Interviewer: This site combines an oily helix face, an exposed strand edge and a cluster of acidic side chains. How does one small protein meet all three? The target is a glycosyl hydrolase from Frankia casuarinae, and the binder is an 84-residue minibinder.

Target sequence: MFRDCFRKIATAIRSTDSEVKIDWTFNAHASPVPSGNSPWGAYPGDEYVDYVGIDAYDHFPPSKDEATWNKQCEDVNGLCYVIRFAREHGKKVGVGEWGVASCSGDGGGDNPFYIQKMFDTFKAASDVMGYDAYFSDPTPGNVCSTITNGGQNPKAAAMYKKLFGSGAS

Starting binder: MPLQYFIRIERAGGRWIAGLTLAPPTDDLADLPAVDVTDDELRAFISRAVRRSRRRRVRETFPVTPLSPDRPRLVLYPSEVVDF

Designer: It pairs its second strand with the target's edge, backbone to backbone, while its second helix and neighbouring strands cover the target helix. An arginine reaches the acids. All structures and binding outcomes here are computed, not measured.

Interviewer: After R8N and W16Y, does binding go down?

Designer: Yes, sharply, in the prediction, and no reliable bound arrangement remains. Binder Arg8 forms salt bridges with target Asp55 and Glu97, which short, neutral asparagine cannot do. Binder Trp16 rests on target Val20, and tyrosine offers less surface. Either substitution could be responsible.

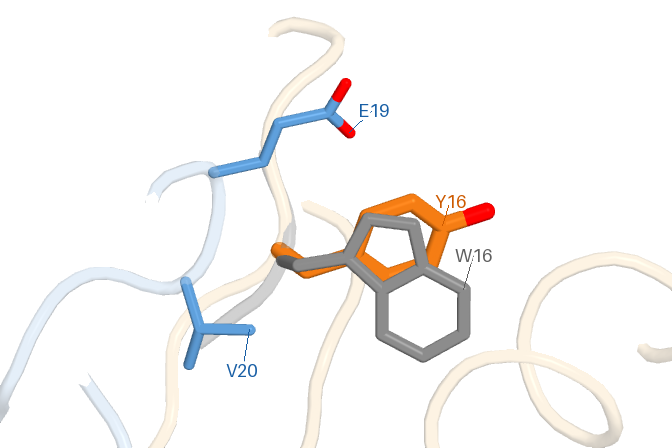
W16Y near target Glu19 and Val20, with the old side chain gray, the new one orange and target residues blue. In every panel, a dashed line is a polar contact in that particular model; the text goes by what most predictions agree on, which may be fewer bonds.

Interviewer: Is the variant with A12W and R15W a gain or a loss?

Designer: Seemingly neither; the prediction is a wash. Binder Trp12 keeps alanine's contact with target Tyr131 and adds Ala133, while binder Trp15 settles against target Lys21, which arginine only grazes. The extra contact brings no clear benefit.

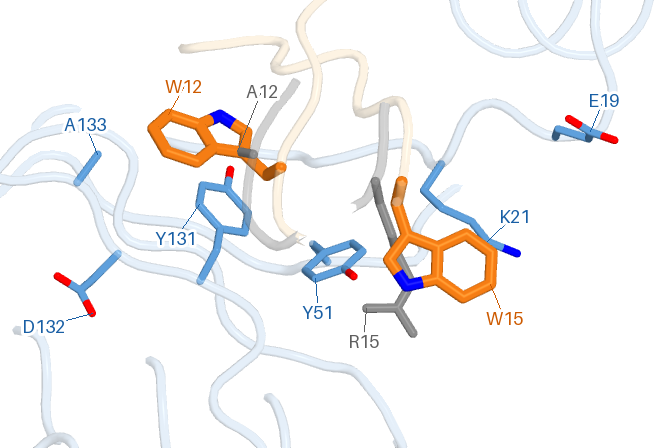
A12W and R15W near target Lys21, Tyr51, Tyr131 and Ala133.

Interviewer: Is L20I a neutral change?

Designer: No, it is predicted to be strongly beneficial, and it enters the parent sequence. Both side chains touch target Phe6 and Ile9, with the same backbone hydrogen bonds to Asp23 and Thr25, so the contacts don't explain the gain. Isoleucine branches close to the backbone and favors strands, so it may steady the binder's pairing edge.

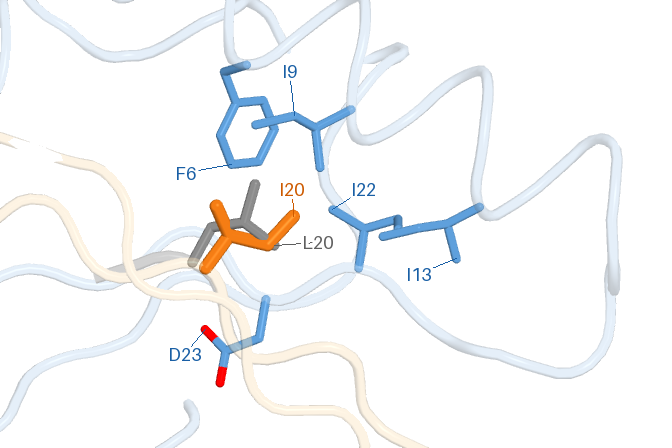
L20I near target Phe6, Ile9, Ile13, Ile22 and Asp23.

Interviewer: Does binding drop after V50T?

Designer: Yes, the modelled drop is large, with no dependable docking. Valine, on the binder's second helix, lies against target Ile13 and Thr16. Threonine has a similar shape but replaces a methyl with a hydroxyl, which may weaken an oily contact that this parent sequence relies on.

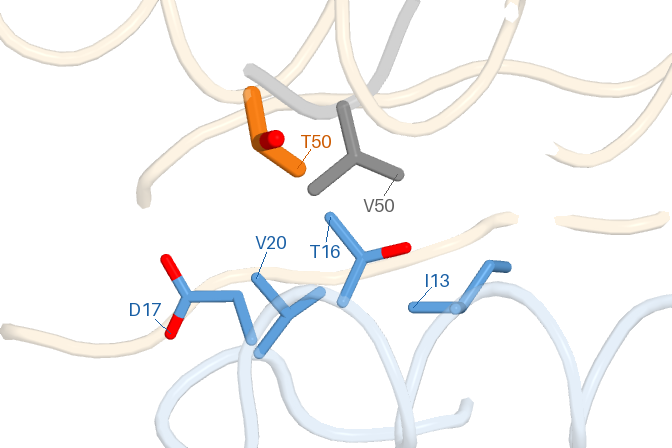
V50T, overlaid on the parent's pose, near target Ile13, Thr16, Asp17 and Val20.

Interviewer: Do Y5N and R43L together make a gain or a loss?

Designer: A large predicted loss, leaving the binder's placement uncertain. Tyr5, on its first strand, covers target Phe2, Cys5, Phe6 and Ile9 and hydrogen-bonds to the Phe2 backbone. Asparagine is probably too small and polar for that patch. But binder Arg43, which leans on target Ala12, changes too and may share the blame.

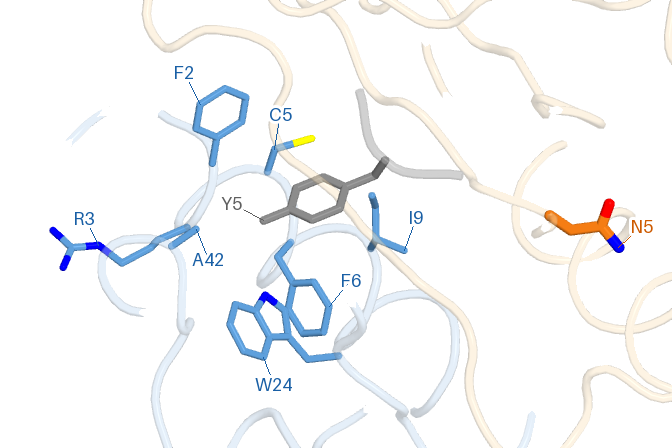
Y5N, overlaid on the parent's pose, near target Phe2, Cys5, Phe6 and Ile9.

Interviewer: Is the pairing of I17N with A23S neutral?

Designer: No, it is computed to be very detrimental, and no convincing complex forms. Binder Ile17 sits against target Tyr51 and Tyr131, whereas binder Ala23 only brushes target Asn27. I suspect the loss of a hydrophobic partner for those rings, though the substitutions aren't separated.

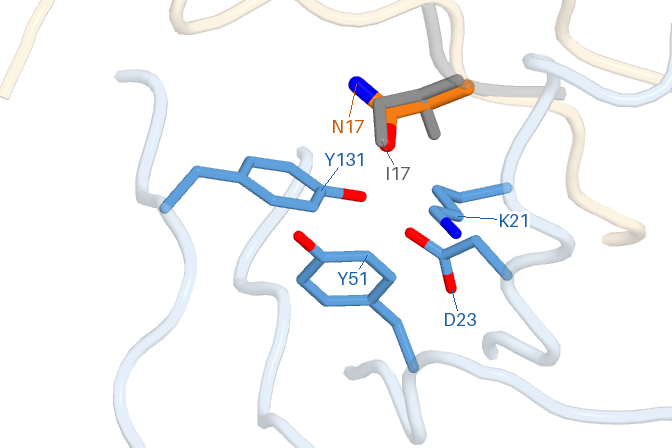
I17N near target Lys21, Asp23, Tyr51 and Tyr131.

Interviewer: With I7M and L42I, does binding fall?

Designer: Yes, steeply in the model, which finds no secure pose. Binder Ile7 contacts target Ile9, and binder Leu42 skims target Lys8 and Ile9. Both positions stay hydrophobic, so shape may matter: the strand loses a branched residue that suits it, and the helix gains one that suits it less.

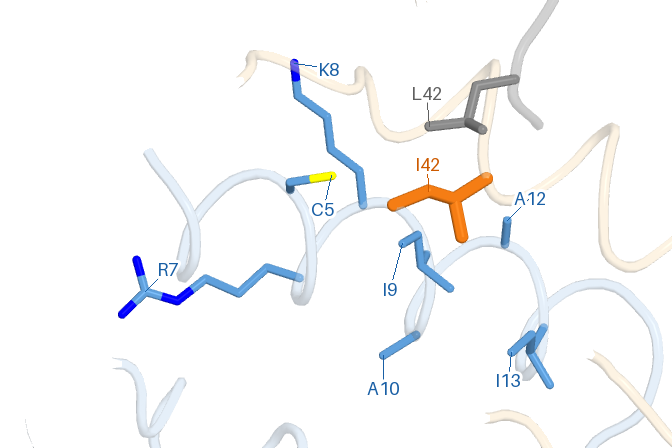
L42I, overlaid on the parent's pose, near target Lys8, Ile9, Ala12 and Ile13.

Interviewer: Gain or loss for Y5E with A18V?

Designer: Seemingly a heavy loss, with no trustworthy predicted complex. Glutamate would put a charge on the oily patch that binder Tyr5 covers. Binder Ala18 fits against target Ile13 while its backbone pairs with Lys21 and Asp23, so valine could crowd the joined strands. Both explanations are plausible.

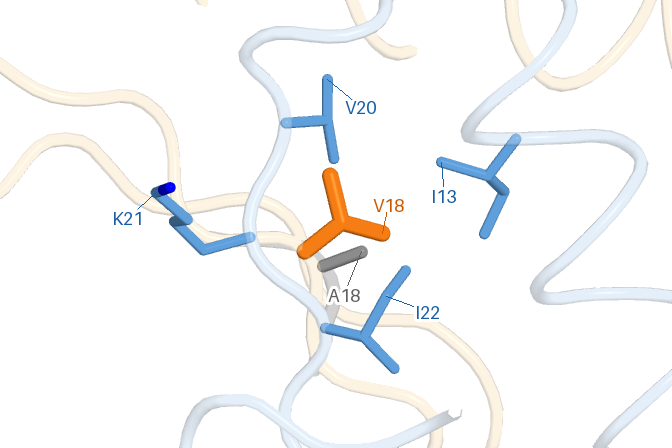
A18V near target Ile13, Val20, Lys21 and Ile22.

Interviewer: Are Y5F and R43N neutral together?

Designer: No, they are plainly detrimental in the prediction. Binder Phe5 covers the same target residues as tyrosine but lacks the hydroxyl, and the hydrogen bond to target Phe2 disappears. Binder Asn43 hardly reaches target Ala12. The complex survives, which suggests the ring matters, but either lost contact could explain the decline.

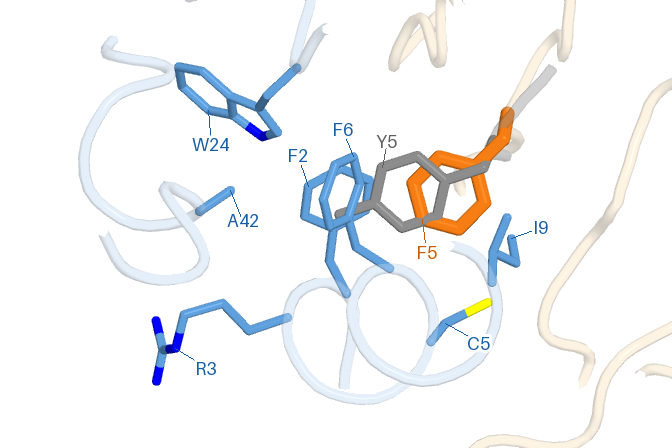
Y5F near target Phe2, Cys5, Phe6 and Ile9.

Interviewer: After R8K and R51K, does binding go down?

Designer: No, predicted binding stays level. Binder Lys8 preserves the salt bridge to target Glu97, and binder Lys51 lies somewhat more fully against target Thr16. Keeping a long, positive side chain seems sufficient, and the parent sequence stays as it is.

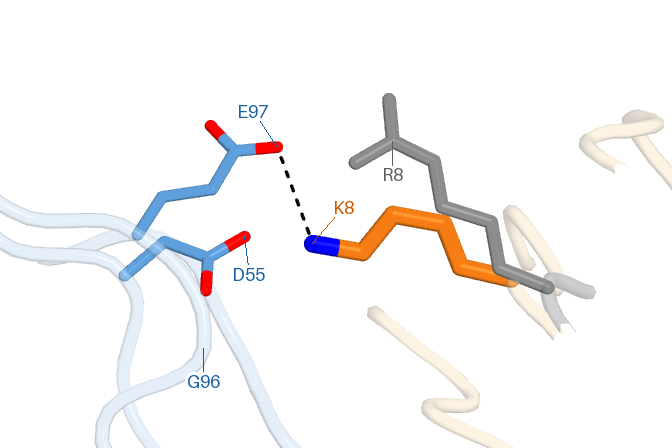
R8K near target Asp55, Gly96 and Glu97.

Interviewer: Would you call S68T a gain or a loss?

Designer: A clear computed loss. Serine, on the binder's fourth strand, has no lasting contact with the target, and threonine merely grazes target Met1. That small difference doesn't account for the result.

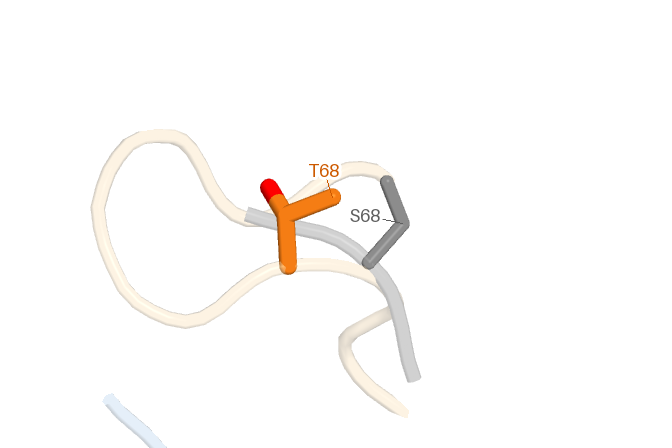
S68T, with no target residue close enough to be drawn.

Interviewer: Is G19R with P72F neutral?

Designer: No, the pair is predicted to be beneficial, and both join the parent sequence. On the pairing strand, binder Gly19 scarcely touches target Asp23. Arginine lies along Asp23 and Gly96 and makes a salt bridge with Asp55. On the fifth strand, binder Phe72 covers target Cys5 and Lys8, where proline only brushes Cys5. Each suits its surroundings, so neither gets sole credit.

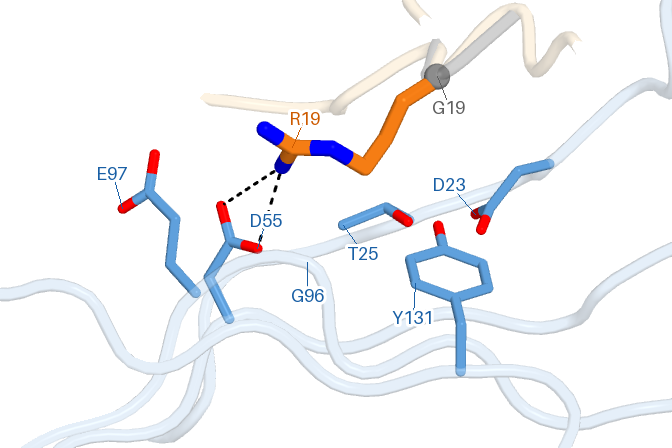
G19R near target Asp23, Asp55, Gly96 and Glu97.

Interviewer: Does binding weaken with A12G and I17M?

Designer: No, it stays about level in the model. Binder Gly12 gives up target Tyr131, while binder Met17 picks it up and keeps Asp23 and Tyr51. These shifts may offset each other, and they fit the idea that position 17 wants hydrophobic character more than one exact shape.

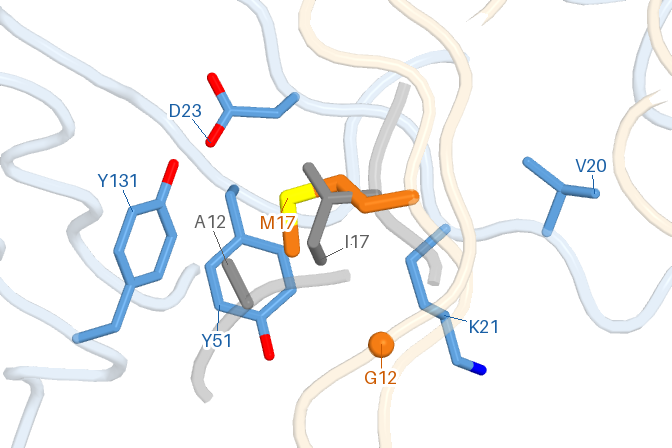
I17M and A12G near target Asp23, Tyr51 and Tyr131.

Interviewer: Is G13M with A18W a gain or a loss?

Designer: A plain loss, by prediction. Met13, in a binder loop, gains packing on target Tyr51 and Tyr131. Binder Trp18 keeps its backbone pairing and its contact with target Ile13, and adds Val20. However, binder Trp16 loses Val20, and binder Ile46 loses target Ile9. The added bulk may displace useful neighbours.

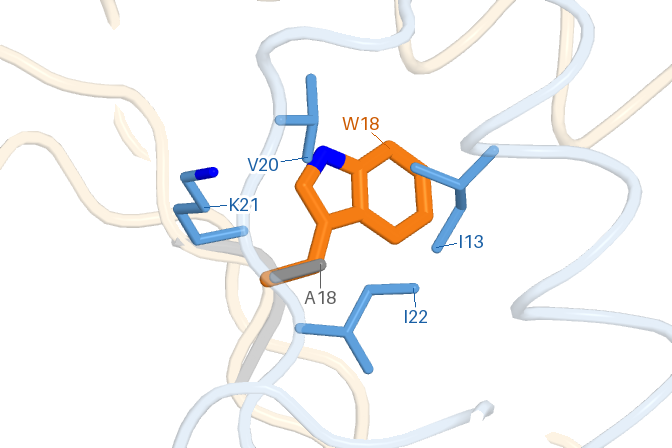
A18W near target Ile13, Val20, Lys21 and Ile22.

Interviewer: Is V50T neutral in the present parent sequence?

Designer: Yes, roughly neutral in the prediction, so valine stays. Binder Thr50 keeps target Thr16 but loses Ile13, and binder Arg43 and Ile46 also shed contacts, while binder Arg54 gains target Val20. The same substitution is very costly before Arg19 and Phe72 arrive, so their added grip may let the binder tolerate a looser helix contact.

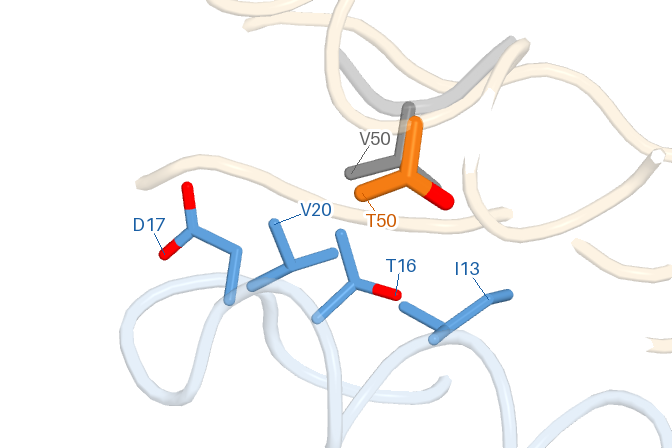
V50T near target Ile13, Thr16, Asp17 and Val20.

Interviewer: After V64W, does binding decline?

Designer: Yes, the modelled binding goes down. Valine, on the binder's fourth strand, touches target Ile9. Tryptophan keeps that contact and adds Cys5, so the contacts alone don't explain it. The large ring may fit awkwardly among the binder side chains already gathered there.

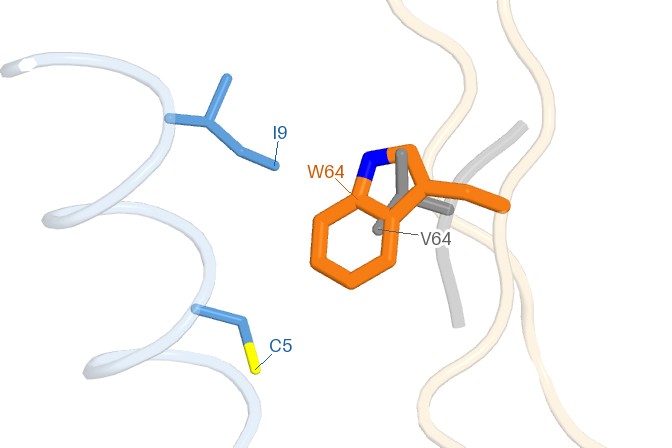
V64W near target Cys5 and Ile9.

Interviewer: Do L22F and L29Q amount to a gain or a loss?

Designer: Seemingly a gain, as predicted, and both are kept. Binder Leu22 touches target Phe2, while phenylalanine also reaches Trp24, Phe26 and Ala42, although the backbone hydrogen bond to Thr25 drops out. Position 29, on the binder's first helix, makes no lasting target contact either way. Filling the aromatic pocket is the likelier cause, but no variant isolates it.

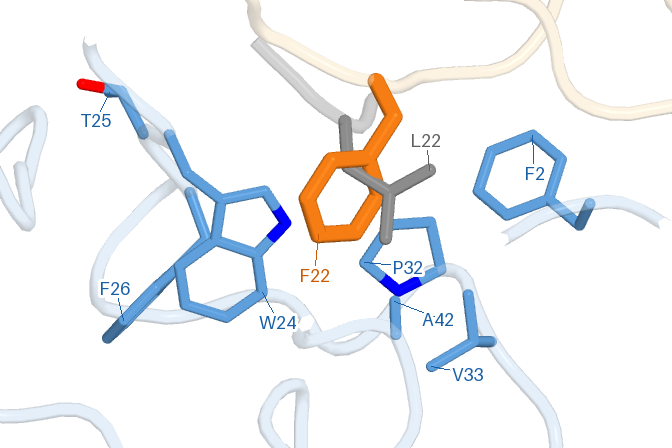
L22F near target Phe2, Trp24, Phe26 and Ala42.

Interviewer: Which design comes out best overall?

Designer: That one, carrying G19R, L20I, L22F, L29Q and P72F. Its complex is modelled with confidence, and its predicted binding is far better than the starting binder's.

Final binder: MPLQYFIRIERAGGRWIARITFAPPTDDQADLPAVDVTDDELRAFISRAVRRSRRRRVRETFPVTPLSPDRFRLVLYPSEVVDF

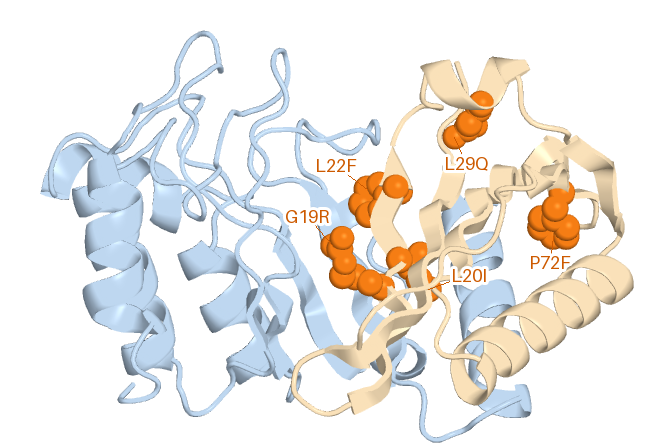
The final complex, with the target pale blue, the binder pale orange and the side chains that differ from the start as orange spheres.

Interviewer: What does this target want from a binder?

Designer: The predictions favor a strand paired with target Lys21 and Asp23 through Thr25, with side chains matched to each patch. On the binder, that means a hydrophobic residue at 17, small Ala18 and branched Ile20, the clearest single improvement. The favored design also has Arg19 facing target Asp55 and Glu97, Phe22 in the aromatic pocket, and Phe72 over target Cys5 and Lys8.

Over the target helix, they favor keeping binder Tyr5 with both ring and hydroxyl, along with compact hydrophobic residues such as Ile7, Val50 and Val64. They argue against small polar or charged replacements at binder positions 5 and 17, and against extra bulk at 18 or 64, though only the last is tested alone. More contact is not reliably better, and what a position tolerates can depend on the rest of the interface.